Reading the interface between a minibinder and an autophagy-related protein

The target is an autophagy-related protein from Brachionus, possibly a single domain of it: MRIEYKEKNSLEKRLRDSQELLKKYPDRVPIVLEKRKNRSWNPFHHETNGLIELKNNKFLAPKDLTVGQFFHIVRKNLNLRPDEALYFFINNKMPLLTASLGSIYREEHDQDQFLYVLYSQEETFG

The starting design is an 89-residue minibinder: MESEEEEEKDEILMDIIMARLNGWALLVDVYMENKEKALAELADIYNEFLEFKKEGKLSEETEKEILEAFEELKDVSPEVREFIEKIMQ

The two are predicted to dock like this:
Amino acid sequence: MRIEYKEKNSLEKRLRDSQELLKKYPDRVPIVLEKRKNRSWNPFHHETNGLIELKNNKFLAPKDLTVGQFFHIVRKNLNLRPDEALYFFINNKMPLLTASLGSIYREEHDQDQFLYVLYSQEETFG
Amino acid sequence: MESEEEEEKDEILMDIIMARLNGWALLVDVYMENKEKALAELADIYNEFLEFKKEGKLSEETEKEILEAFEELKDVSPEVREFIEKIMQ
């Protein structure tokens, strides 16, 4: 799975970034939120248009917010129509909506100590 | 030669402020059903920025970018606009 923040930043820099956030705000979850990119090597999948990328992709969120509440907020910020689908992936899996961000962070954070959340209008992996 | 250490420190402090502000901006409409709590957190973020500024740890460019981010938040609602104008005096 392609993650732009990881491609643009070394592990040392990503760890520095996450550790400075966690040192200052240990009661928050450091999140990188990105649009899922199509894999260009798959000849049966062409790039789909229409889904807006969020301007700011790195932030701190409260641990007690549920995954479902977080996804609802992201959907609202993308200005999607009610009939437009939106799917979220953490480590290539769709997470349980009732889990807290704190609990999902403990189980699913990256080695760089960020939680990566990808969003897409397509339910299937490419 | 100290400019590389100053740039790294400047980047770290900007990252702290912006990650908090971006989180606040994303979550204000749903997470913070209590508007008083939401606005208190916004003020706290601004006060942390002021502390970094007073300590001389931020470049002028970083200060400008952070202030522009607060200016953009004025468009969230009339209540947020009034509050930001109040705390930034």
């Amino acid at each position: 799975m392609r993650i732009e923040y990881k491609e643009k930043n070394s592990l040392e820099k990503r760890l520095r970034d996450s550790q400075e956030l966690l040192k200052k705000y240990p009661d928050r979850v450091p999140i990188v939120l990105e649009k899922r990119k199509n894999r260009s090597w798959n000849p049966f999948h062409h790039e789909t248009n229409g889904l807006i990328e969020l301007k700011n992709n790195k932030f701190l969120a409260p641990k007690d917010l549920t995954v479902g509440q977080f996804f609802h907020i992201v959907r609202k910020n993308l200005n999607l129509r009610p009939d437009e689908a939106l799917y979220f992936f953490i480590n290539n899996k769709m997470p349980l909506l009732t889990a807290s961000l704190g609990s999902i962070y403990r189980e699913e954070h990256d080695q760089d100590q960020f939680l990566y959340v990808l969003y897409s209008q397509e339910e299937t992996f490419g | 030669m100290e400019s590389e250490e100053e740039e790294e420190k400047d980047e770290i402090l900007m990252d702290i402020i912006m990650a908090r502000l971006n989180g606040w901006a994303l979550l204000v409409d749903v997470y913070m059903e209590n508007k008083e709590k939401a606005l208190a957190e916004l003020a706290d973020i601004y006060n942390e920025f002021l502390e970094f500024k007073k300590e001389g740890k931020l470049s002028e460019e970083t200060e400008k970018e952070i202030l522009e981010a607060f200016e953009e938040l004025k468009d969230v609602s009339p209540e947020v606009r009034e509050f930001i104008e109040k705390i930034m005096q």

The binder lies against the target mainly through its first helix. The N-terminal part of that helix faces the target's charged K13, R16, D17 and E20. Further along, binder A19 meets the target strand around F59 and L60, while binder L26, L27 and V30 cover a largely nonpolar patch around target I73. From the second and third helices, binder E41, E48 and E72 form salt bridges with target R28, K24 and K55, respectively.

All structures and outcomes here come from comparing computed models, and none is measured. Each variant is built on, and judged against, the best design so far, called the reference.

1. The replacements are A to I at position 19 and R to H at position 20. Binder A19 touches target L21 and F59 and forms a backbone hydrogen bond with L60, while binder R20 hydrogen-bonds to target Y25. Against the target, this binder is a predicted improvement on the starting design, and it becomes the reference. I19 adds contact with target K58, though the backbone bond drops out, and H20 keeps the Y25 bond while reaching L60. Fuller packing probably helps, but neither replacement can be credited alone.

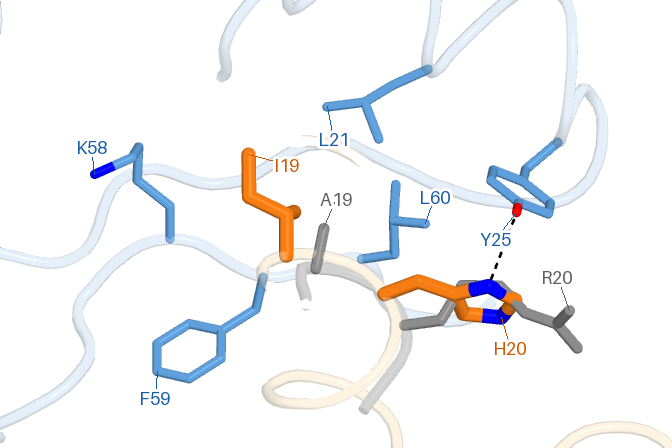
Positions 19 (A to I) and 20 (R to H) with target L21, Y25, K58, F59 and L60; old side chains are gray, new ones orange and target residues blue. Throughout, dashed lines are the polar contacts of just the one model drawn; only those that persist from model to model count as bonds in the text.

2. The replacement is E to W at position 41, where the glutamate forms a salt bridge with target R28. Under this change, predicted affinity falls sharply. W41 rests against R28, but an uncharged ring apparently cannot substitute for a well-placed carboxylate.

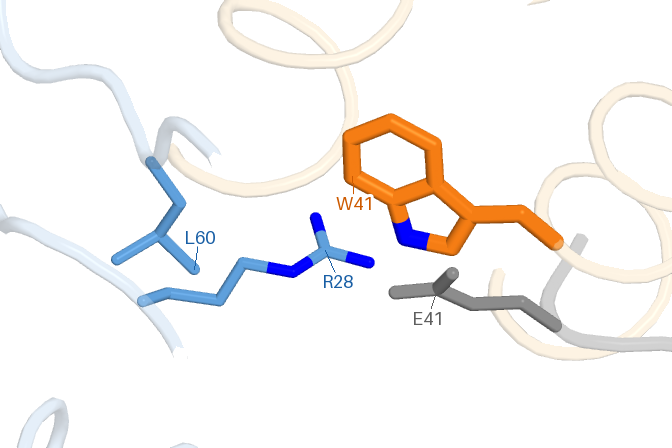
E to W at position 41, with target R28 and L60.

3. The replacement is D to L at position 15. The aspartate pairs with target K13 but also sits near the like charge of target D17. The computed effect is strongly unfavorable for binding. L15 touches D17, and the binder shifts its pose. A nonpolar side chain probably suits this charged patch poorly, since it offers no hydrogen bonds.

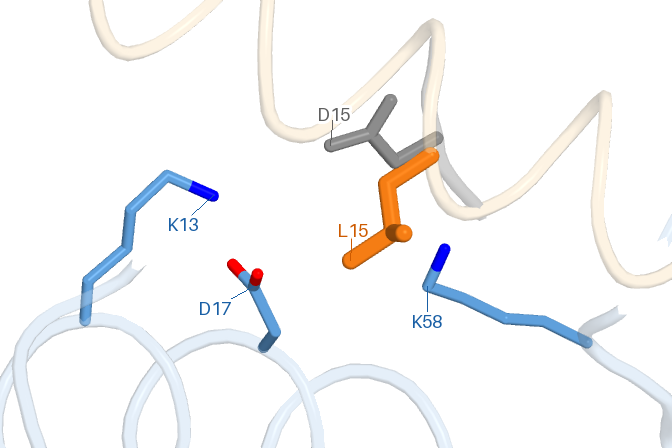
D to L at position 15, with target K13, D17 and K58.

4. The replacement is L to F at position 27, where the leucine touches target A61, L65 and I73. In the model, this variant looks like a better binder than the reference and takes its place. F27 keeps those neighbors and also reaches target F59, P62 and F70. The broad ring likely fills a hydrophobic pocket that leucine only partly occupies.

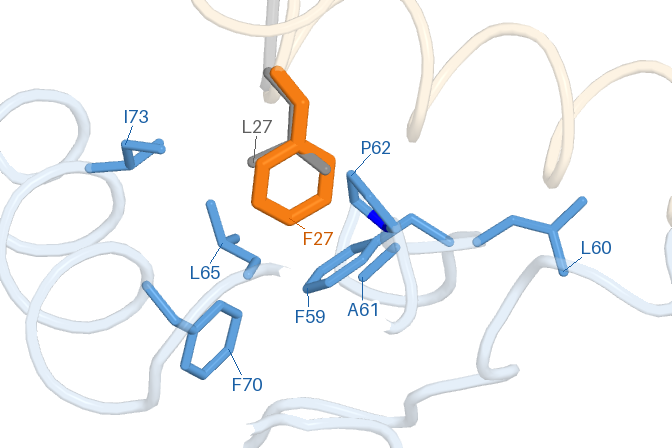
L to F at position 27, with target F59, A61, P62, L65, F70 and I73.

5. The replacements are D to K at position 29 and E to R at position 72. Binder D29 now only grazes target K76, while binder E72 pairs with target K55. The result is a large predicted regression from the reference. Neither new residue holds a lasting target contact. Putting positive charges near target lysines is a plausible cause, but the two effects cannot be separated.

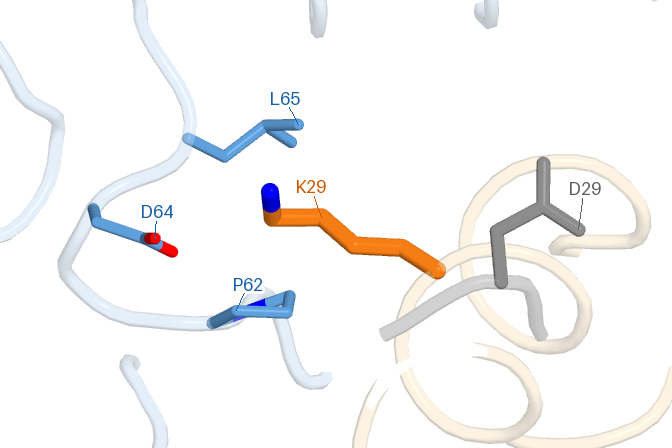
D to K at position 29, with target P62, D64 and L65 and the old binder overlaid on the new pose.

6. The replacement is N to S at position 22. The asparagine touches target N56 and hydrogen-bonds to the backbone of target K58. Modelled affinity hardly moves, so N22 stays. S22 keeps the N56 contact without the hydrogen bond, suggesting that this bond contributes little.

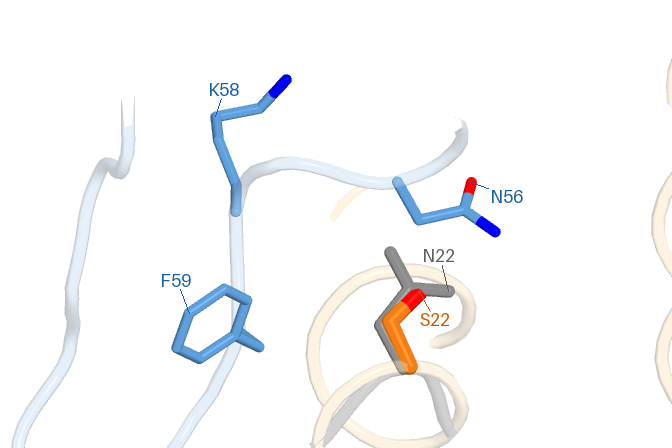
N to S at position 22, with target N56, K58 and F59.

7. The replacement is E to K at position 41, the binder's salt-bridge partner for target R28. The predicted effect on binding is very unfavorable. The model cannot place this variant reliably, so there are no new contacts to read. Reversing the charge would presumably turn attraction to R28 into repulsion.

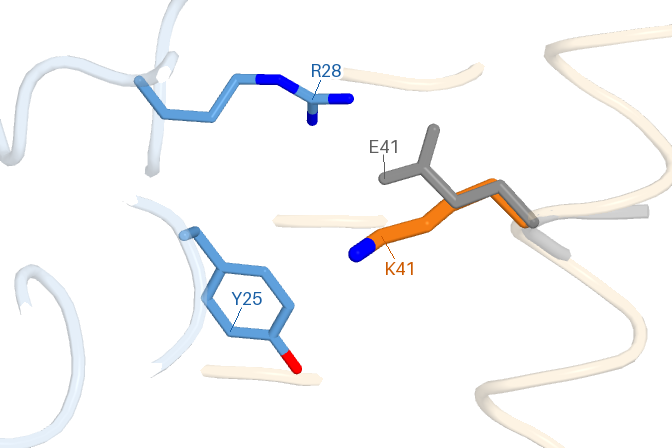
E to K at position 41, overlaid on the reference pose, with target Y25 and R28.

8. The replacement is D to S at position 29, where the aspartate makes only a glancing contact with target K76. Computationally, this looks like a much worse binder than the reference, and its placement is uncertain. So faint a contact does not explain the loss. The negative charge may matter at longer range, which would also fit variant 5.

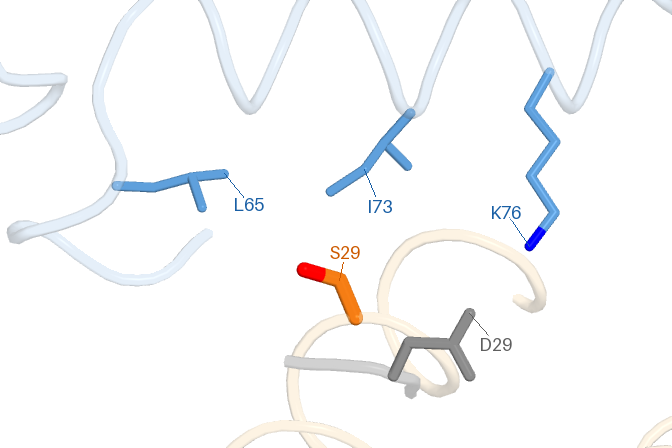
D to S at position 29, overlaid on the reference pose, with target L65, I73 and K76.

9. The replacement is F to Y at position 27, whose ring sits among target F59, A61, P62, L65, F70 and I73. This is a steep regression in predicted binding. Y27 keeps most of those neighbors but loses F59, and binder D15 and I16 lose contacts further along the helix. The added hydroxyl is probably hard to accommodate in a close-fitting, nonpolar pocket.

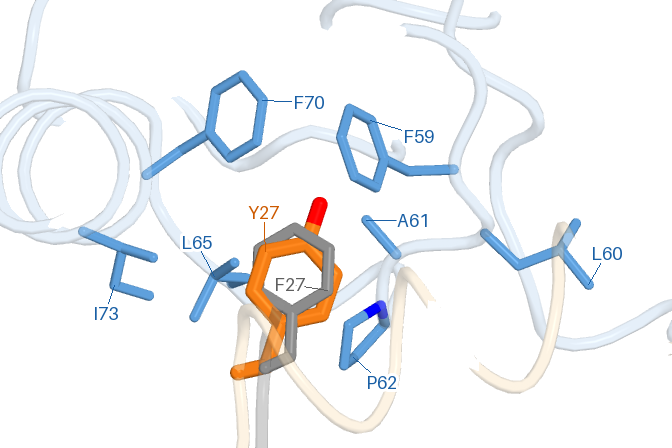
F to Y at position 27, with target F59, A61, P62, L65, F70 and I73.

10. The replacement is E to F at position 41, again at the salt bridge with target R28. Expected affinity drops a long way, and no trustworthy pose emerges. As with tryptophan, the likely problem is that an aromatic ring cannot supply the charge pairing.

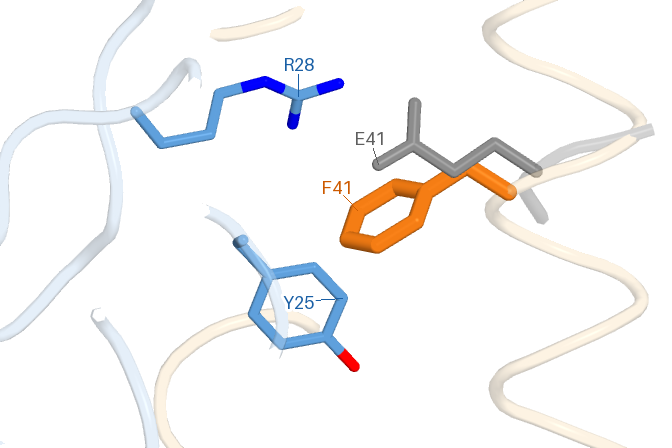
E to F at position 41, overlaid on the reference pose, with target Y25 and R28.

11. The replacement is H to I at position 20. The histidine hydrogen-bonds to target Y25 and lies against both Y25 and L60. The modelled effect is unfavorable for binding. I20 touches target L21 and Y25 but gives up the hydrogen bond and L60, and binder Y31 trades its bond with target R28 for one with the L60 backbone. Arginine and histidine both bond to Y25, so a polar group seems useful here.

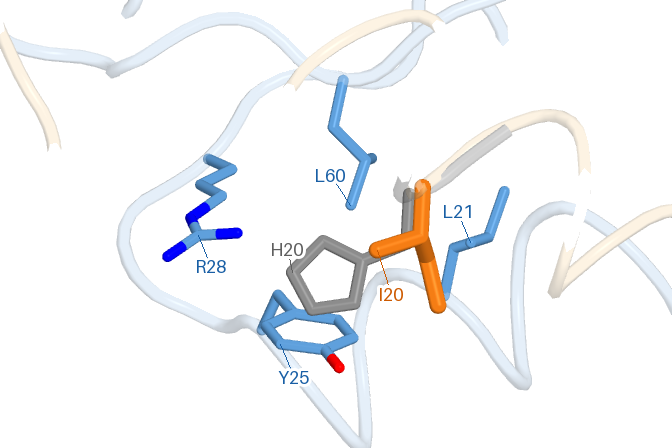
H to I at position 20, with target L21, Y25, R28 and L60.

12. The replacement is E to R at position 8, where the glutamate touches target R16 and forms a salt bridge with it. This variant is predicted to bind neither better nor worse than the reference, and E8 is kept. R8 puts a like charge near R16 at no evident cost, perhaps because side chains at the edge of the interface can turn toward water.

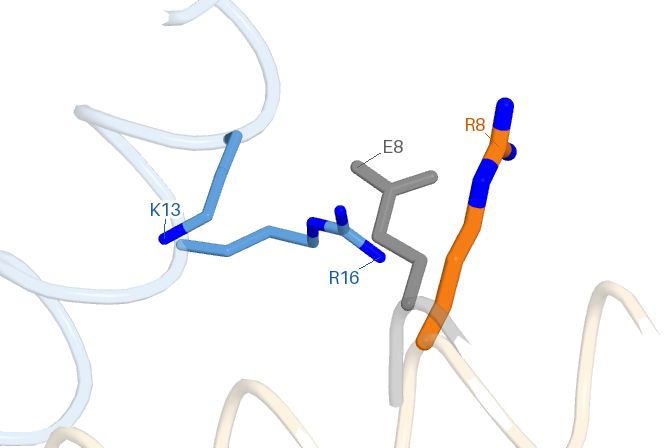
E to R at position 8, with target K13 and R16.

13. The replacement is D to N at position 15. The aspartate pairs with target K13 while pressing against the negative target D17. The change is a predicted improvement and gives the new reference. N15 gives up the salt bridge but hydrogen-bonds to D17, and binder I19 regains the backbone bond with target L60. The amide likely turns a repulsion into an attraction while keeping the polarity that leucine lacks.

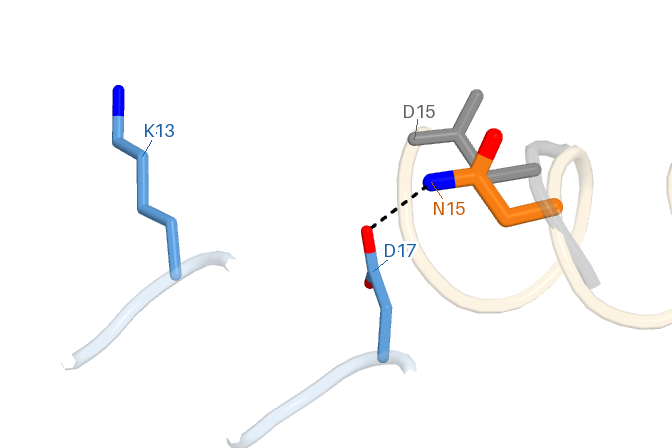
D to N at position 15, with target K13 and D17.

14. The replacements are L to M at position 26 and E to R at position 41. Binder L26 lies against target F59, I73 and N77, and binder E41 pairs with target R28. Together they send computed affinity far downward. The pose shifts, neither new residue keeps a stable contact, and binder Y31 leaves R28. The earlier results at position 41 make the charge reversal a likely cause, but methionine's own effect is unknown.

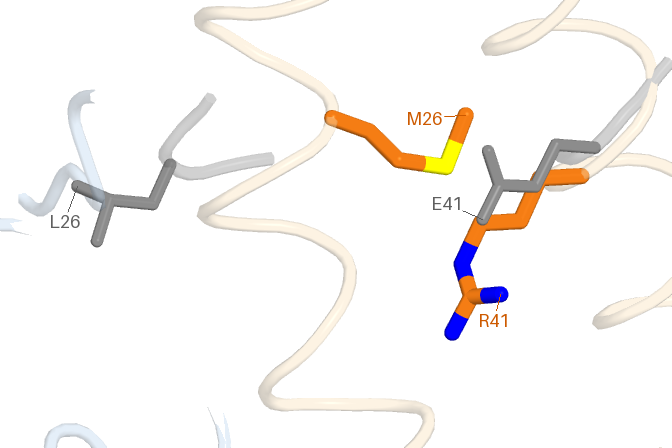
L to M at position 26 and E to R at position 41, with the old binder overlaid on the new pose.

15. The replacements are E to R at position 8 and Y to A at position 31. Binder E8 now just brushes target R16, while binder Y31 hydrogen-bonds to target R28 and rests on R28 and P62. The predicted effect is unfavorable for binding. R8 touches R16, and A31 has no consistent partner. Since the change at position 8 is neutral in variant 12, losing the tyrosine probably accounts for the decline.

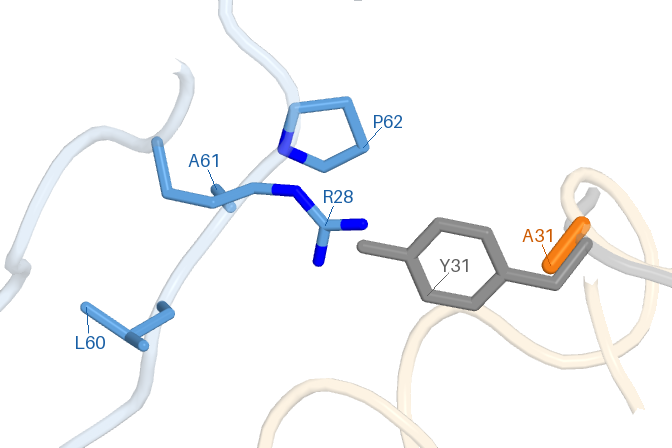
Y to A at position 31, with target R28, L60, A61 and P62.

16. The replacement is F to A at position 27, where the ring occupies the target pocket lined by F59, L65, F70 and I73. The model makes this a far worse binder than the reference. A27 scarcely reaches I73, and the pose shifts. A methyl group likely leaves the pocket empty and the helix without its anchor.

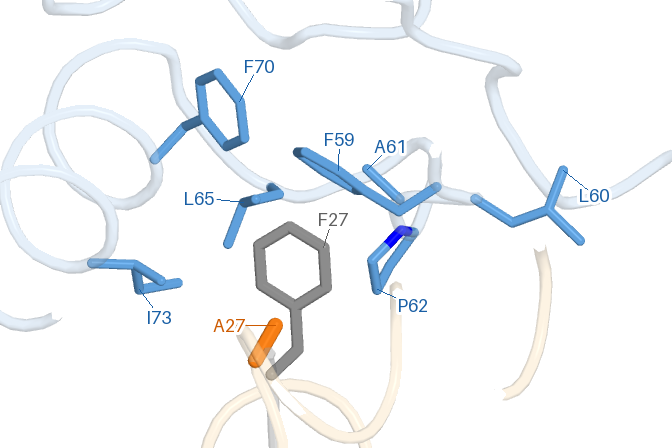
F to A at position 27, with target F59, A61, P62, L65, F70 and I73.

17. The replacement is E to D at position 41, opposite its salt-bridge partner, target R28. The outcome is a large computed regression. D41 keeps the negative charge but makes no lasting contact with the target. Being one methylene shorter, it probably cannot reach R28, so length seems to matter as well as charge.

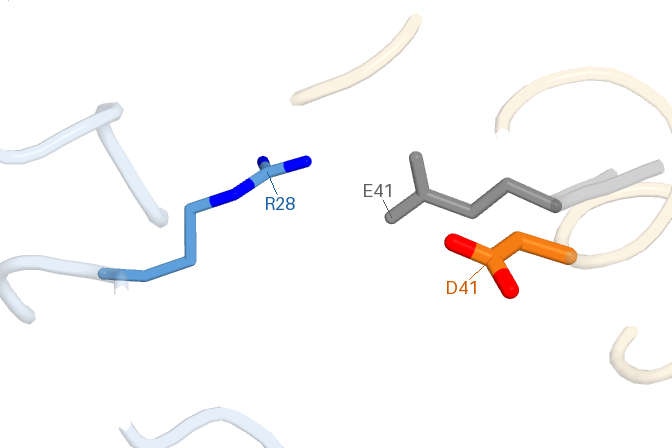
E to D at position 41, with target R28.

18. The replacement is F to I at position 27, whose ring spans the target pocket from F59 to I73. Predicted affinity falls steeply. I27 touches only target P62 and I73. Hydrophobicity alone appears insufficient, since this shorter, branched side chain lacks the reach of the flat ring.

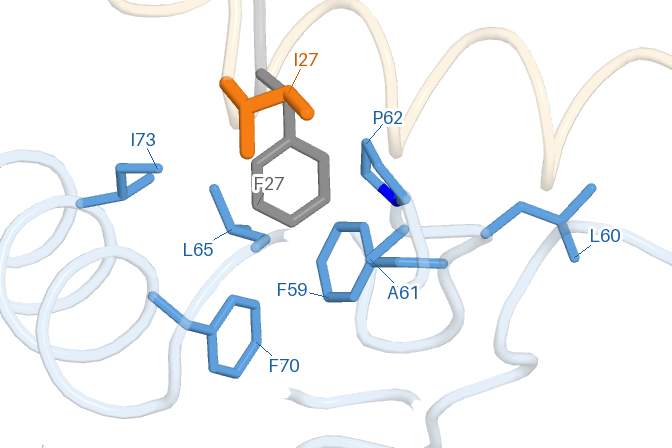
F to I at position 27, with target F59, A61, P62, L65, F70 and I73.

19. The replacements are E to W at position 11 and N to Y at position 15. Binder E11 lightly touches target N9 and R16, and binder N15 hydrogen-bonds to target D17. The expected effect on binding is strongly unfavorable, and the model finds no dependable pose. Bulky rings may crowd this polar region, but neither replacement can be singled out.

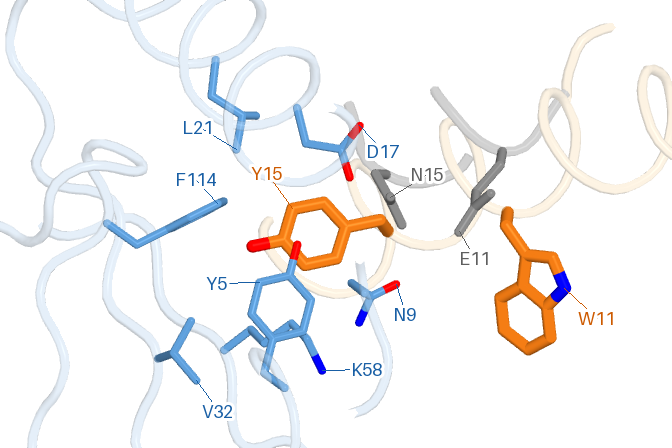
N to Y at position 15 and E to W at position 11, with target Y5, N9, D17, L21 and K58.

The best design overall is variant 13, which carries N15, I19, H20 and F27 and is predicted to bind far better than the starting design, with a confidently modelled interface.

Its sequence is: MESEEEEEKDEILMNIIMIHLNGWALFVDVYMENKEKALAELADIYNEFLEFKKEGKLSEETEKEILEAFEELKDVSPEVREFIEKIMQ

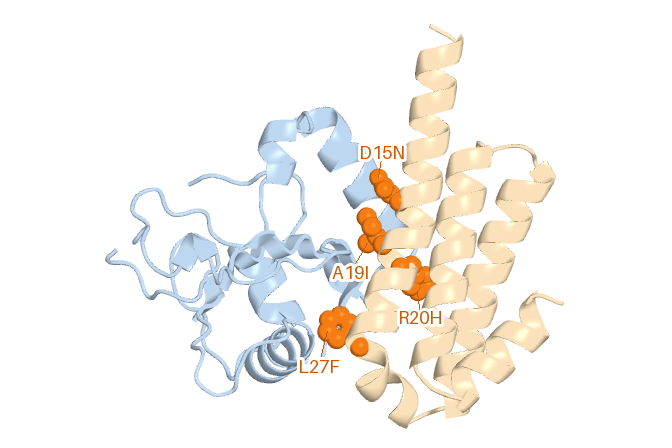
The whole final complex, with the target pale blue, the binder pale orange and side chains that differ from the start as orange spheres.

For this target, the predictions favor a helix anchored by phenylalanine at binder position 27, in the pocket formed by target F59, A61, P62, L65, F70 and I73. Smaller side chains and tyrosine all do worse there. They also favor glutamate at binder position 41, with both the charge and the reach to pair with target R28. Aromatic, positive and shorter acidic residues are best avoided at that position.

At binder position 15, the models prefer a small, neutral hydrogen-bonding side chain facing target D17 over an acidic or nonpolar one. Binder I19 and H20 are favored as a pair, combining packing on the target's F59 and L60 strand with a hydrogen bond to target Y25. Binder Y31 appears worth keeping against target R28 and P62, as does binder D29, although its contacts do not show why. Binder positions 8 and 22 tolerate the replacements tried and seem to carry little of the predicted binding.